# A nanobody against a 2EXR domain-containing protein

A surface that mixes aromatic rings with exposed charges asks two things of a binder: it must cover the rings, and it must compensate any charged group that it cuts off from water. The largely helical site studied here, on a 2EXR domain-containing protein from Eurotiomycetidae, posed both problems to a 124-residue nanobody. Every structure and binding outcome below came from computation, with nothing measured.

Target sequence: MAVFHLFPYLPFELRARIWELTVEPRTVEVVHYKNVNTHLLHVVSPTPVPPILQACHEVRTQKALYQKAFTLGSEPRYVWVNFEIDMISIGDTVIDLFKPEQQLIRRLTIEEEYSDYFFYSKSRDLYDFCNVEEIHVICRGGLQDWKVDWENIYWPCPKTNLKLIDKETGQGFTGEELDSMWKWPDEESTSE

Starting nanobody: QVQLQESGGGLVQAGGSLRLSCAASGRTSSLYRIGWFRQAPGKEREFVATVRWSTGRIVYADFVKGRFTLSRDNAKNMVYLQMNSLKPEDTAVYYCGADTRPKRPPPLDNIDYWGQGTQVTVSS

Predicted complex (target, then binder):
């Protein structure tokens, strides 16, 4: 930090305020690490630990900023998370495999290919994310099939806080934006 | 109004095969998708496979792993589930389920019509 040599001489209240102002939202990717027999050993994150946690013991002990989470498995580790501001990305991992953290997650990203299987079965696991305020879905295979059913899925948050993101193009849309942009050629797409 | 009637269940040895049939009657022109669900004792009803009525697009649950094949005969309003390489864990009541238009309920509650179910028992 640019003022690191002077920082220790500030009163604690000012140091705490500076820490609070330097906390920025991140997308924290979490991944299950399993042995060859599919037994869960622990959760890992390829997302870098915030530099402030590595540089300052005071920040590591102030649980109001970051907490240790995702301590699952027979050989548990942990991931530093600020559930108030961080987006948690579980990728294409099975949604129900994060049950202890489901109630803590406020911002969720999942990766899915739309299908009737997702619609009738896998989407039910979203019911347990009772505190989610925003959800992003990274859509493999395009947005076409999502347009048909997105409104009929029970989302754990208001539909205005849903974003559907085409994995290939990176373009993201709300469900309403998707519906309003063009008609899908369902009536004319029989020749695929 | 659509009515669904399953048939073809029974007892079979592990590794064996069964073919389930679902006869659809009534206003079948309004069907959007139709398929098979199953419920083992003490478990929730789960998705097995569906077909989109107009396009013929078929989707299977991951646990199927190529062992089951869904097919339809639109002229007879029939949907079939060919189950091969059956395992004891496939033992369940198999239900035919259909919807006519997506509505805004939870996903399984989005099924408008259910059959009565047909028992499949796979012995070891």
């Amino acid at each position: 930090m640019a003022v690191f040599h002077l920082f220790p001489y500030l009163p604690f209240e000012l140091r705490a305020r500076i820490w609070e102002l330097t906390v920025e939202p991140r997308t924290v990717e979490v991944v299950h690490y399993k042995n060859v027999n599919t037994h869960l050993l622990h959760v890992v994150s390829p997302t870098p630990v915030p530099p402030i946690l590595q540089a300052c013991h005071e920040v590591r002990t102030q649980k109001a900023l970051y907490q240790k989470a995702f301590t699952l498995g027979s050989e548990p580790r942990y991931v530093w998370v600020n559930f108030e501001i961080d987006m948690i990305s579980i990728g294409d991992t099975v949604i129900d495999l994060f049950k202890p953290e489901q109630q803590l997650i406020r911002r969720l990203t999942i990766e899915e290919e739309y299908s009737d299987y997702f619609f009738y079965s896998k989407s039910r696991d979203l019911y347990d994310f009772c505190n989610v305020e925003e959800i992003h879905v990274i859509c493999r295979g395009g947005l076409q099939d999502w347009k048909v059913d997105w409104e009929n899925i029970y989302w754990p948050c208001p539909k205005t806080n849903l974003k559907l993101i085409d994995k290939e193009t990176g373009q993201g849309f709300t469900g309403e934006e998707l519906d309003s942009m063009w008609k899908w050629p369902d009536e004319e797409s029989t020749s695929e | 109004q659509v009515q669904l009637q399953e048939s073809g269940g029974g007892l079979v040895q592990a590794g064996g095969s069964l073919r389930l049939s679902c006869a659809a009657s009534g206003r079948t022109s309004s069907l959007y998708r139709i398929g098979w669900f199953r419920q083992a004792p003490g478990k929730e009803r789960e998705f097995v496979a569906t077909v989109r009525w107009s396009t013929g697009r078929i989707v299977y649950a991951d646990f199927v792993k190529g062992r089951f094949t869904l097919s339809r005969d639109n002229a007879k309003n029939m949907v079939y589930l060919q189950m091969n390489s059956l395992k004891p864990e496939d033992t369940a009541v198999y239900y035919c389920g259909a919807d006519t238009r997506p509505k805004r309920p939870p996903p399984l509650d989005n099924i408008d019509y259910w059959g009565q179910g047909t028992q499949v028992t796979v012995s070891s």

Numbering runs sequentially along each chain rather than following an antibody scheme. At the outset, binder R33 and R52 formed salt bridges with target D116 and D149, and binder R57 paired with target D145. Framework residues lay against target Y117 and Y120, while CDR3 reached F119, Y120 and N152. A script chose the substitutions, all in the binder, and each variant was compared with the template, the best design up to that point.

## R33→V + P105→R

After R33→V + P105→R, the binder showed a gain in predicted affinity over the starting design. In CDR1, R33 had bridged target D116 and D149, touched F119 and hydrogen-bonded to Y120. Valine kept only nonpolar contact with Y120, while the new CDR3 arginine brushed target N152 and Y154. Binder R52 already served both aspartates, so R33 may have been redundant, although neither substitution was tested alone. This variant became the template.

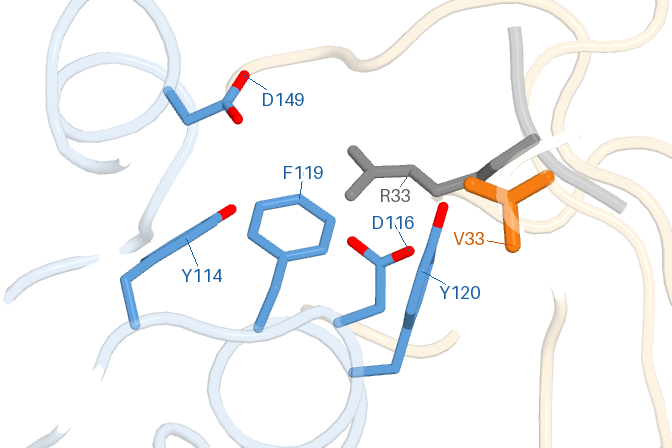
R33→V near target D116, F119, Y120 and D149, with the old side chain gray, the new one orange and target residues blue. Each close-up shows one of several predicted models, with close polar atoms joined by dashes; the discussion ignores those that don't recur across predictions.

## R57→G + K103→Y

According to the prediction, R57→G + K103→Y made the binder worse at holding the target. Glycine gave up the CDR2 salt bridge to target D145, and tyrosine in CDR3 only grazed N152. The pose shifted, separating binder P106 from target Y154 and binder P107 from Y120. Either substitution could have caused this, and neither was kept.

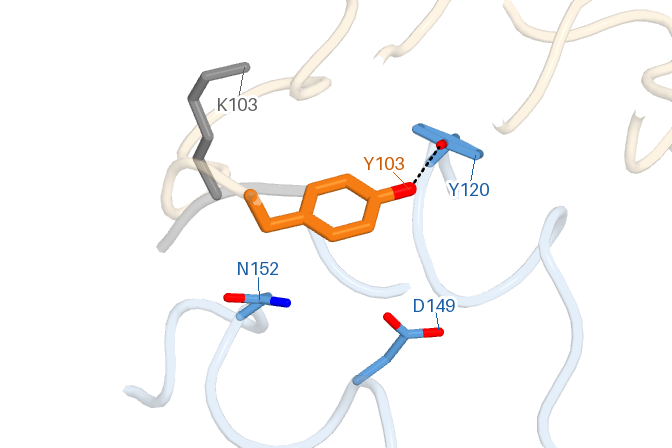
K103→Y with target Y120, D149 and N152.

## R52→I + P106→A

With R52→I + P106→A, the binder was predicted to hold the target far less firmly, and no reliable pose emerged. Isoleucine could not replace the salt bridges from R52 to target D116 and D149, and alanine removed a CDR3 proline ring that had rested on target Y127 and Y154. Leaving the aspartates without their partner was a plausible cause. The template stood.

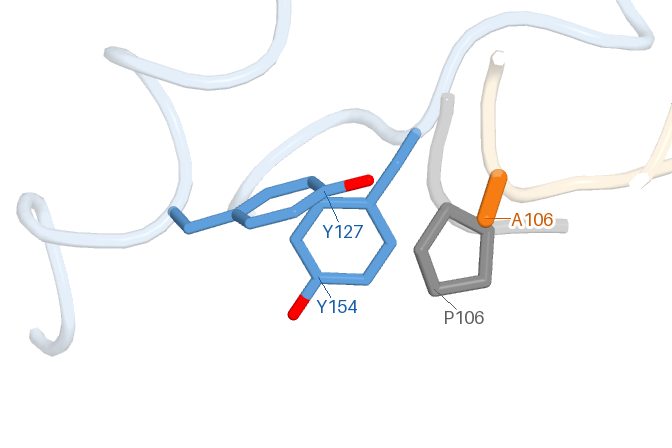
P106→A with target Y127 and Y154.

## D99→G + P102→V

Owing to D99→G + P102→V, the modelled complex weakened sharply and lacked a dependable geometry. In CDR3, D99 had both touched and hydrogen-bonded to target Y120, whereas P102 had merely skimmed N152. The lost aspartate was the likelier culprit, though both changes could have loosened the loop. The pair was dropped.

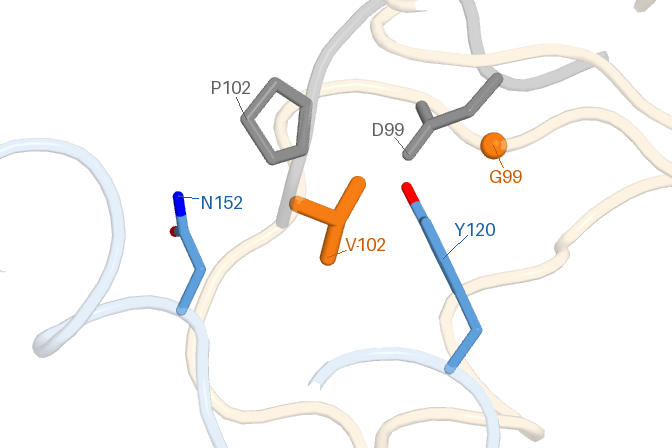
D99→G + P102→V with target Y120 and N152.

## R57→I + I111→L

R57→I + I111→L neither raised nor lowered the predicted affinity appreciably, and the template was retained. Leucine took over the contact of its CDR3 isomer with target Y120, while I57 lost the bridge to D145. In a shifted pose, framework F37 gained contact with Y120 as binder P107 lost it. The D145 bridge thus appeared dispensable.

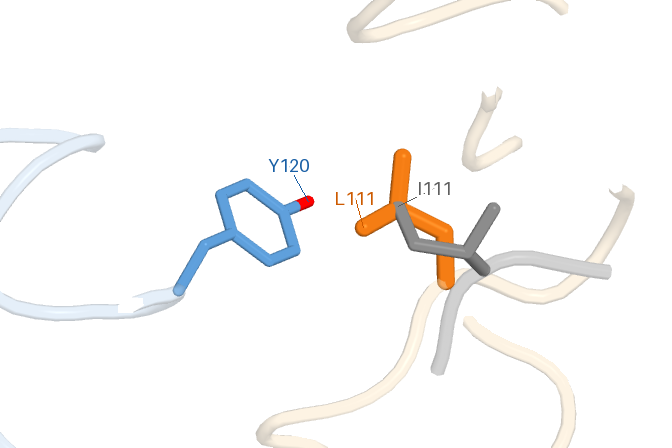
I111→L with target Y120.

## V59→L + P106→M

After V59→L + P106→M, the binder showed a large loss in predicted affinity and could not be placed with confidence. V59, in CDR2, had sat against target S115 and Y117, where a longer leucine may not have fitted. Methionine also replaced the compact proline beside target Y127 and Y154, so the cause remained ambiguous. Neither was carried forward.

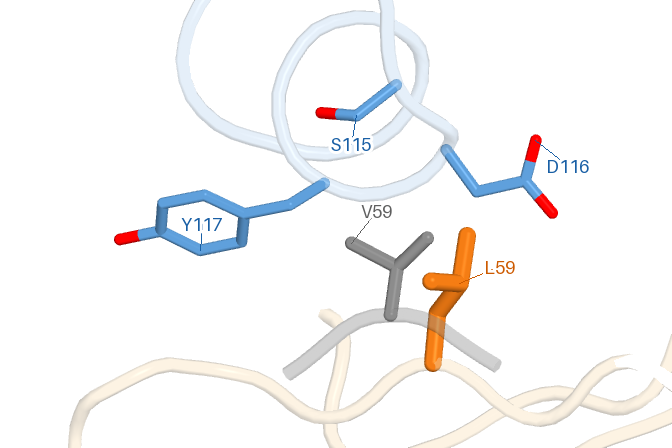
V59→L with target S115, D116 and Y117.

## V59→T + R105→Y

According to the prediction, V59→T + R105→Y left the binder no better or worse at holding the target. Threonine, close to valine in size, kept the contacts with target S115 and Y117 and added D116, while Y105 stayed peripheral. As the pose moved, binder R101 paired with target D149, but binder D62 lost a backbone hydrogen bond with Y117. Gains and losses seemed to cancel, and the template was unchanged.

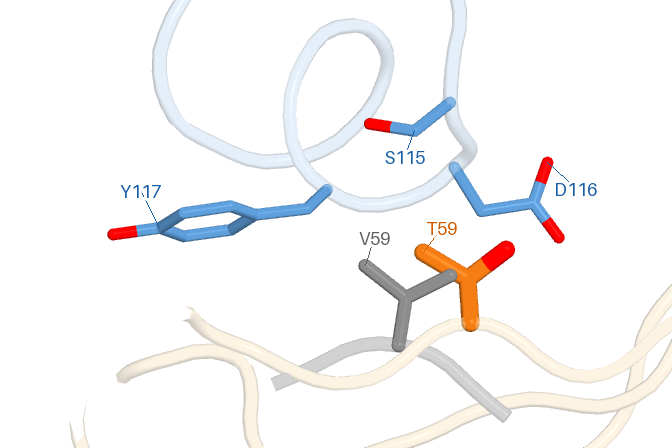
V59→T with target S115, D116 and Y117.

## D99→E + P107→S

With D99→E + P107→S, the binder was expected to hold the target much less firmly, and its pose was unresolved. Glutamate kept the charge but extended the reach of the side chain that had hydrogen-bonded to target Y120. Serine removed a CDR3 ring nestled among target Y120, R124 and Y127. Both substitutions altered partners of Y120, and both were discarded.

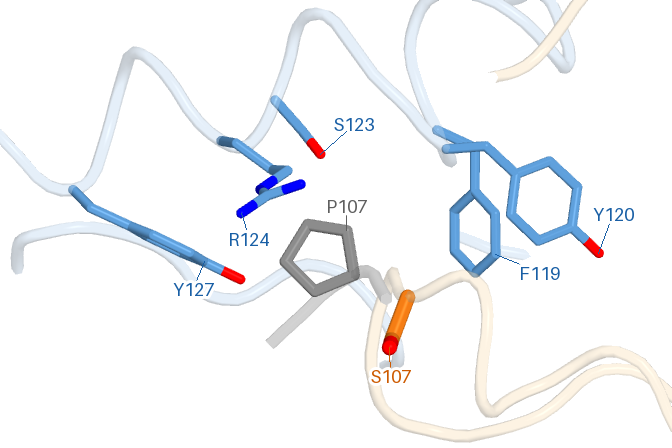
P107→S with target F119, Y120, S123, R124 and Y127.

## V59→A + P106→G

Owing to V59→A + P106→G, the modelled complex strengthened. Alanine lay against target D116 and Y117 rather than S115 and Y117, and glycine retained only a trace of proline's contact with Y127. The pose adjusted, pressing binder R52 against target D116 and binder R104 against F119. Less bulk at 59 or a freer backbone at 106 may have allowed closer seating. Both substitutions entered the template.

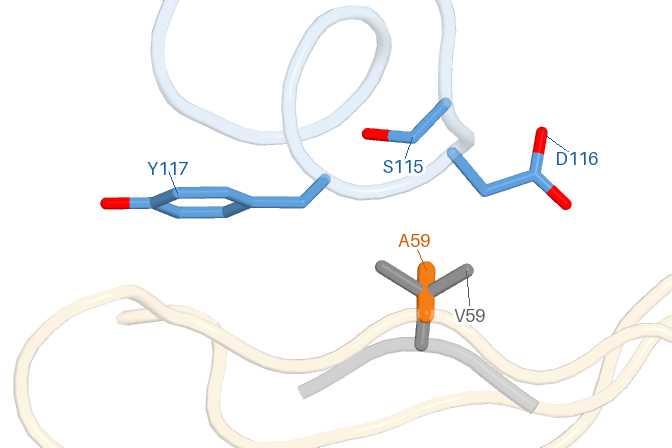
V59→A with target S115, D116 and Y117.

## R57→I + P107→R

Relative to the new template, R57→I + P107→R left the computed affinity about level, and was not adopted. The bridge to target D145 disappeared again. R107 touched target Y154 but brought its positive charge close to target R124. The pose shifted, and new CDR3 contacts, including a hydrogen bond from N110 to target R124, may have offset the repulsion.

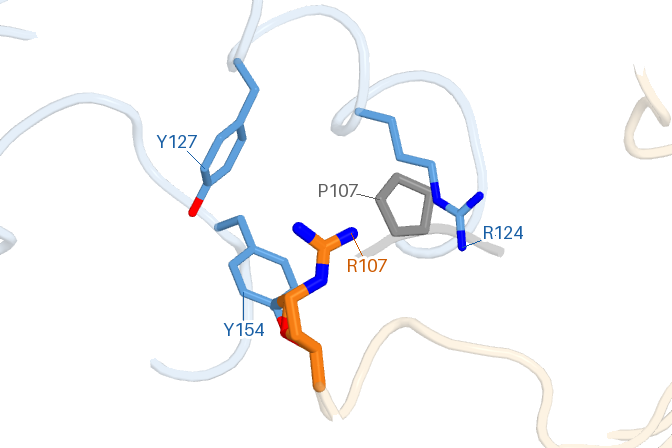
P107→R with target R124, Y127 and Y154, the old binder laid onto the new pose.

## R104→T + P107→L

After R104→T + P107→L, the binder showed parity in predicted affinity with the template, which stayed in place. The short threonine gave up most of arginine's contact with target F119 and N152. Leucine lay against target S121, R124 and Y127 and formed a backbone-to-backbone hydrogen bond with F119. Unlike proline, it has a backbone NH to donate, which may have helped balance the loss.

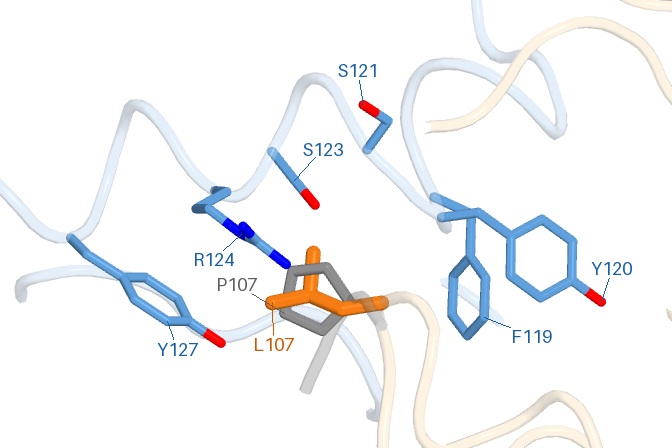
P107→L with target F119, Y120, S121, S123, R124 and Y127.

## R57→I + P102→T

According to the prediction, R57→I + P102→T made little difference to the hold on the target, so neither was kept. Neither new side chain found a steady partner. Binder R101 gained a salt bridge to target D149, while binder R104 left F119. Once more the D145 bridge was lost without evident cost, perhaps because water could satisfy that charge equally well.

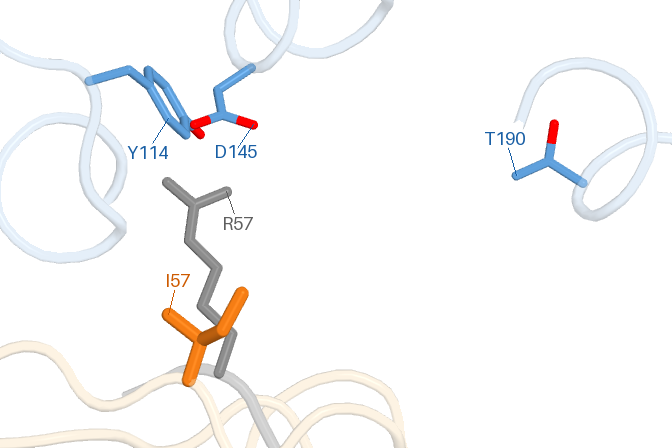
R57→I with target Y114, D145 and T190.

## Y32→M + R52→Y

With Y32→M + R52→Y, the predicted hold on the target was far weaker, and no trustworthy pose remained. Y32, in CDR1, had only lightly touched target Y120 and D149, whereas R52 had bridged D116 and D149. Like isoleucine before it, tyrosine offered those carboxylates no countercharge, which made position 52 the stronger suspect. The variant was set aside.

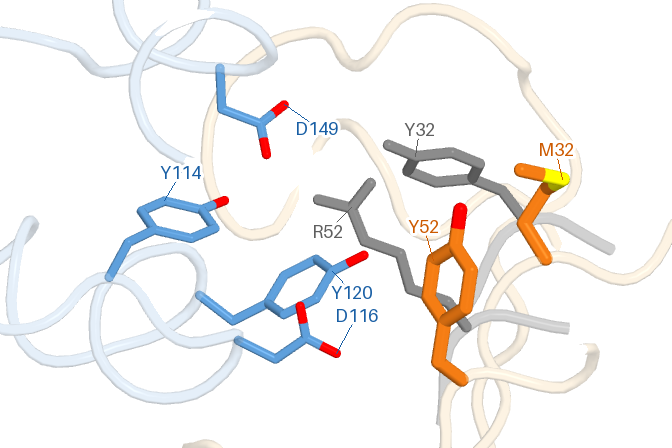
Y32→M + R52→Y with target Y114, D116, Y120 and D149.

## R52→K + P102→N

Following R52→K + P102→N, the modelled complex stayed about as strong as before, and the template stood. Lysine kept the salt bridge to target D116, though not to D149. N102 made no lasting contact, and binder R104 withdrew from target F119 and N152. Set against isoleucine and tyrosine, lysine suggested that a positive charge facing D116 was the essential feature.

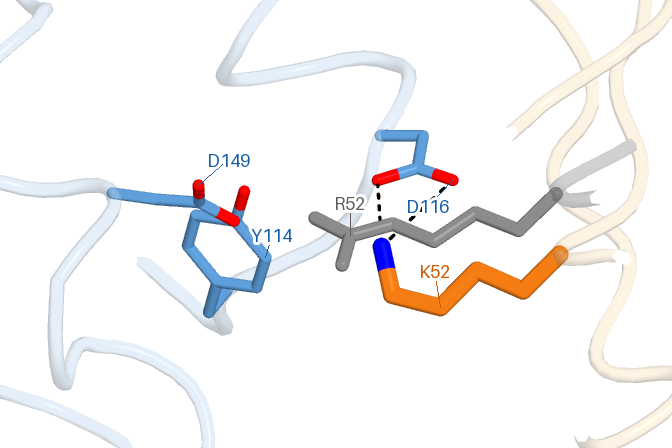
R52→K with target Y114, D116 and D149.

## D99→L + R104→Y

D99→L + R104→Y lowered the predicted affinity greatly and was rejected. Leucine could not reproduce aspartate's hydrogen bond to target Y120, and neither new residue kept a steady contact in the shifted pose. Position 104 had tolerated threonine, whereas every replacement of D99 had accompanied a large loss. That pattern implicated the aspartate without isolating it.

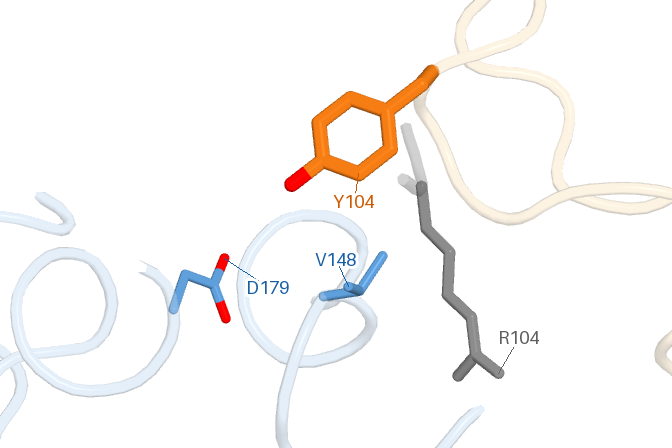
R104→Y with target V148 and D179, the old binder laid onto the new pose.

## P102→S + N110→D

After P102→S + N110→D, the binder showed a gain in predicted affinity and became the template. S102 had no steady target contact. N110 had only skirted target F119 and Y120, but D110 lay against Y154 and hydrogen-bonded to it, as suits a carboxylate near a phenolic hydroxyl. Binder R104 and the G106 backbone also bonded to Y154, and binder Y32 to target D149. The contacts pointed to D110, although serine may have helped the loop rearrange.

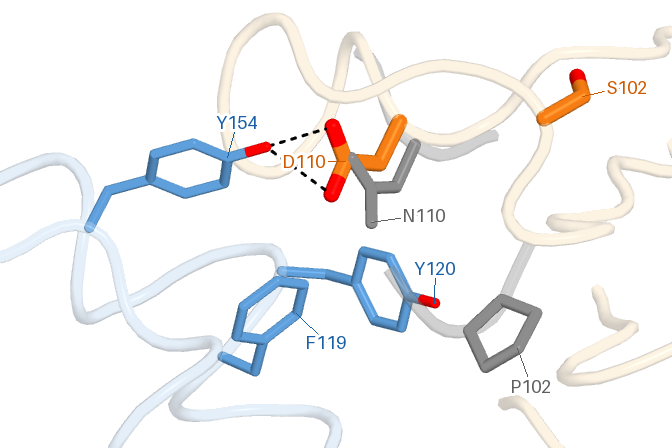
P102→S + N110→D with target F119, Y120 and Y154.

## The resulting design

The best design overall carried R33→V + V59→A + P102→S + P105→R + P106→G + N110→D. It was predicted to bind far better than the starting nanobody, with moderate confidence in the modelled interface.

Final nanobody: QVQLQESGGGLVQAGGSLRLSCAASGRTSSLYVIGWFRQAPGKEREFVATVRWSTGRIAYADFVKGRFTLSRDNAKNMVYLQMNSLKPEDTAVYYCGADTRSKRRGPLDDIDYWGQGTQVTVSS

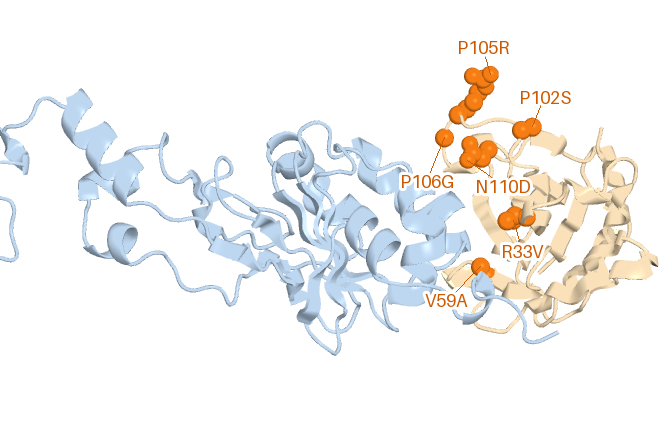
The final complex, with the target pale blue, the binder pale orange and side chains that differ from the start as orange spheres.

## What this target wants from a binder

The predictions favored a nonpolar surround for target Y120, supplied by binder V33, F47, P107 and I111, together with a hydrogen bond from D99. They favored arginine or lysine at binder position 52, facing target D116, and a small side chain at 59, against D116 and Y117. Target Y154 was best served by hydrogen bonds from CDR3, through D110, R104 and the backbone around G106. Position 107 accepted leucine or arginine without net gain, and the bridge from binder R57 to target D145 seemed optional.

The predictions argued against an uncharged residue at 52, any replacement of D99, even by glutamate, and, less certainly, added bulk at 59 or alanine or methionine at 106. Because substitutions always came in pairs, these preferences remained inferences, firmest at 52 and 99, where the same pattern recurred with different partners.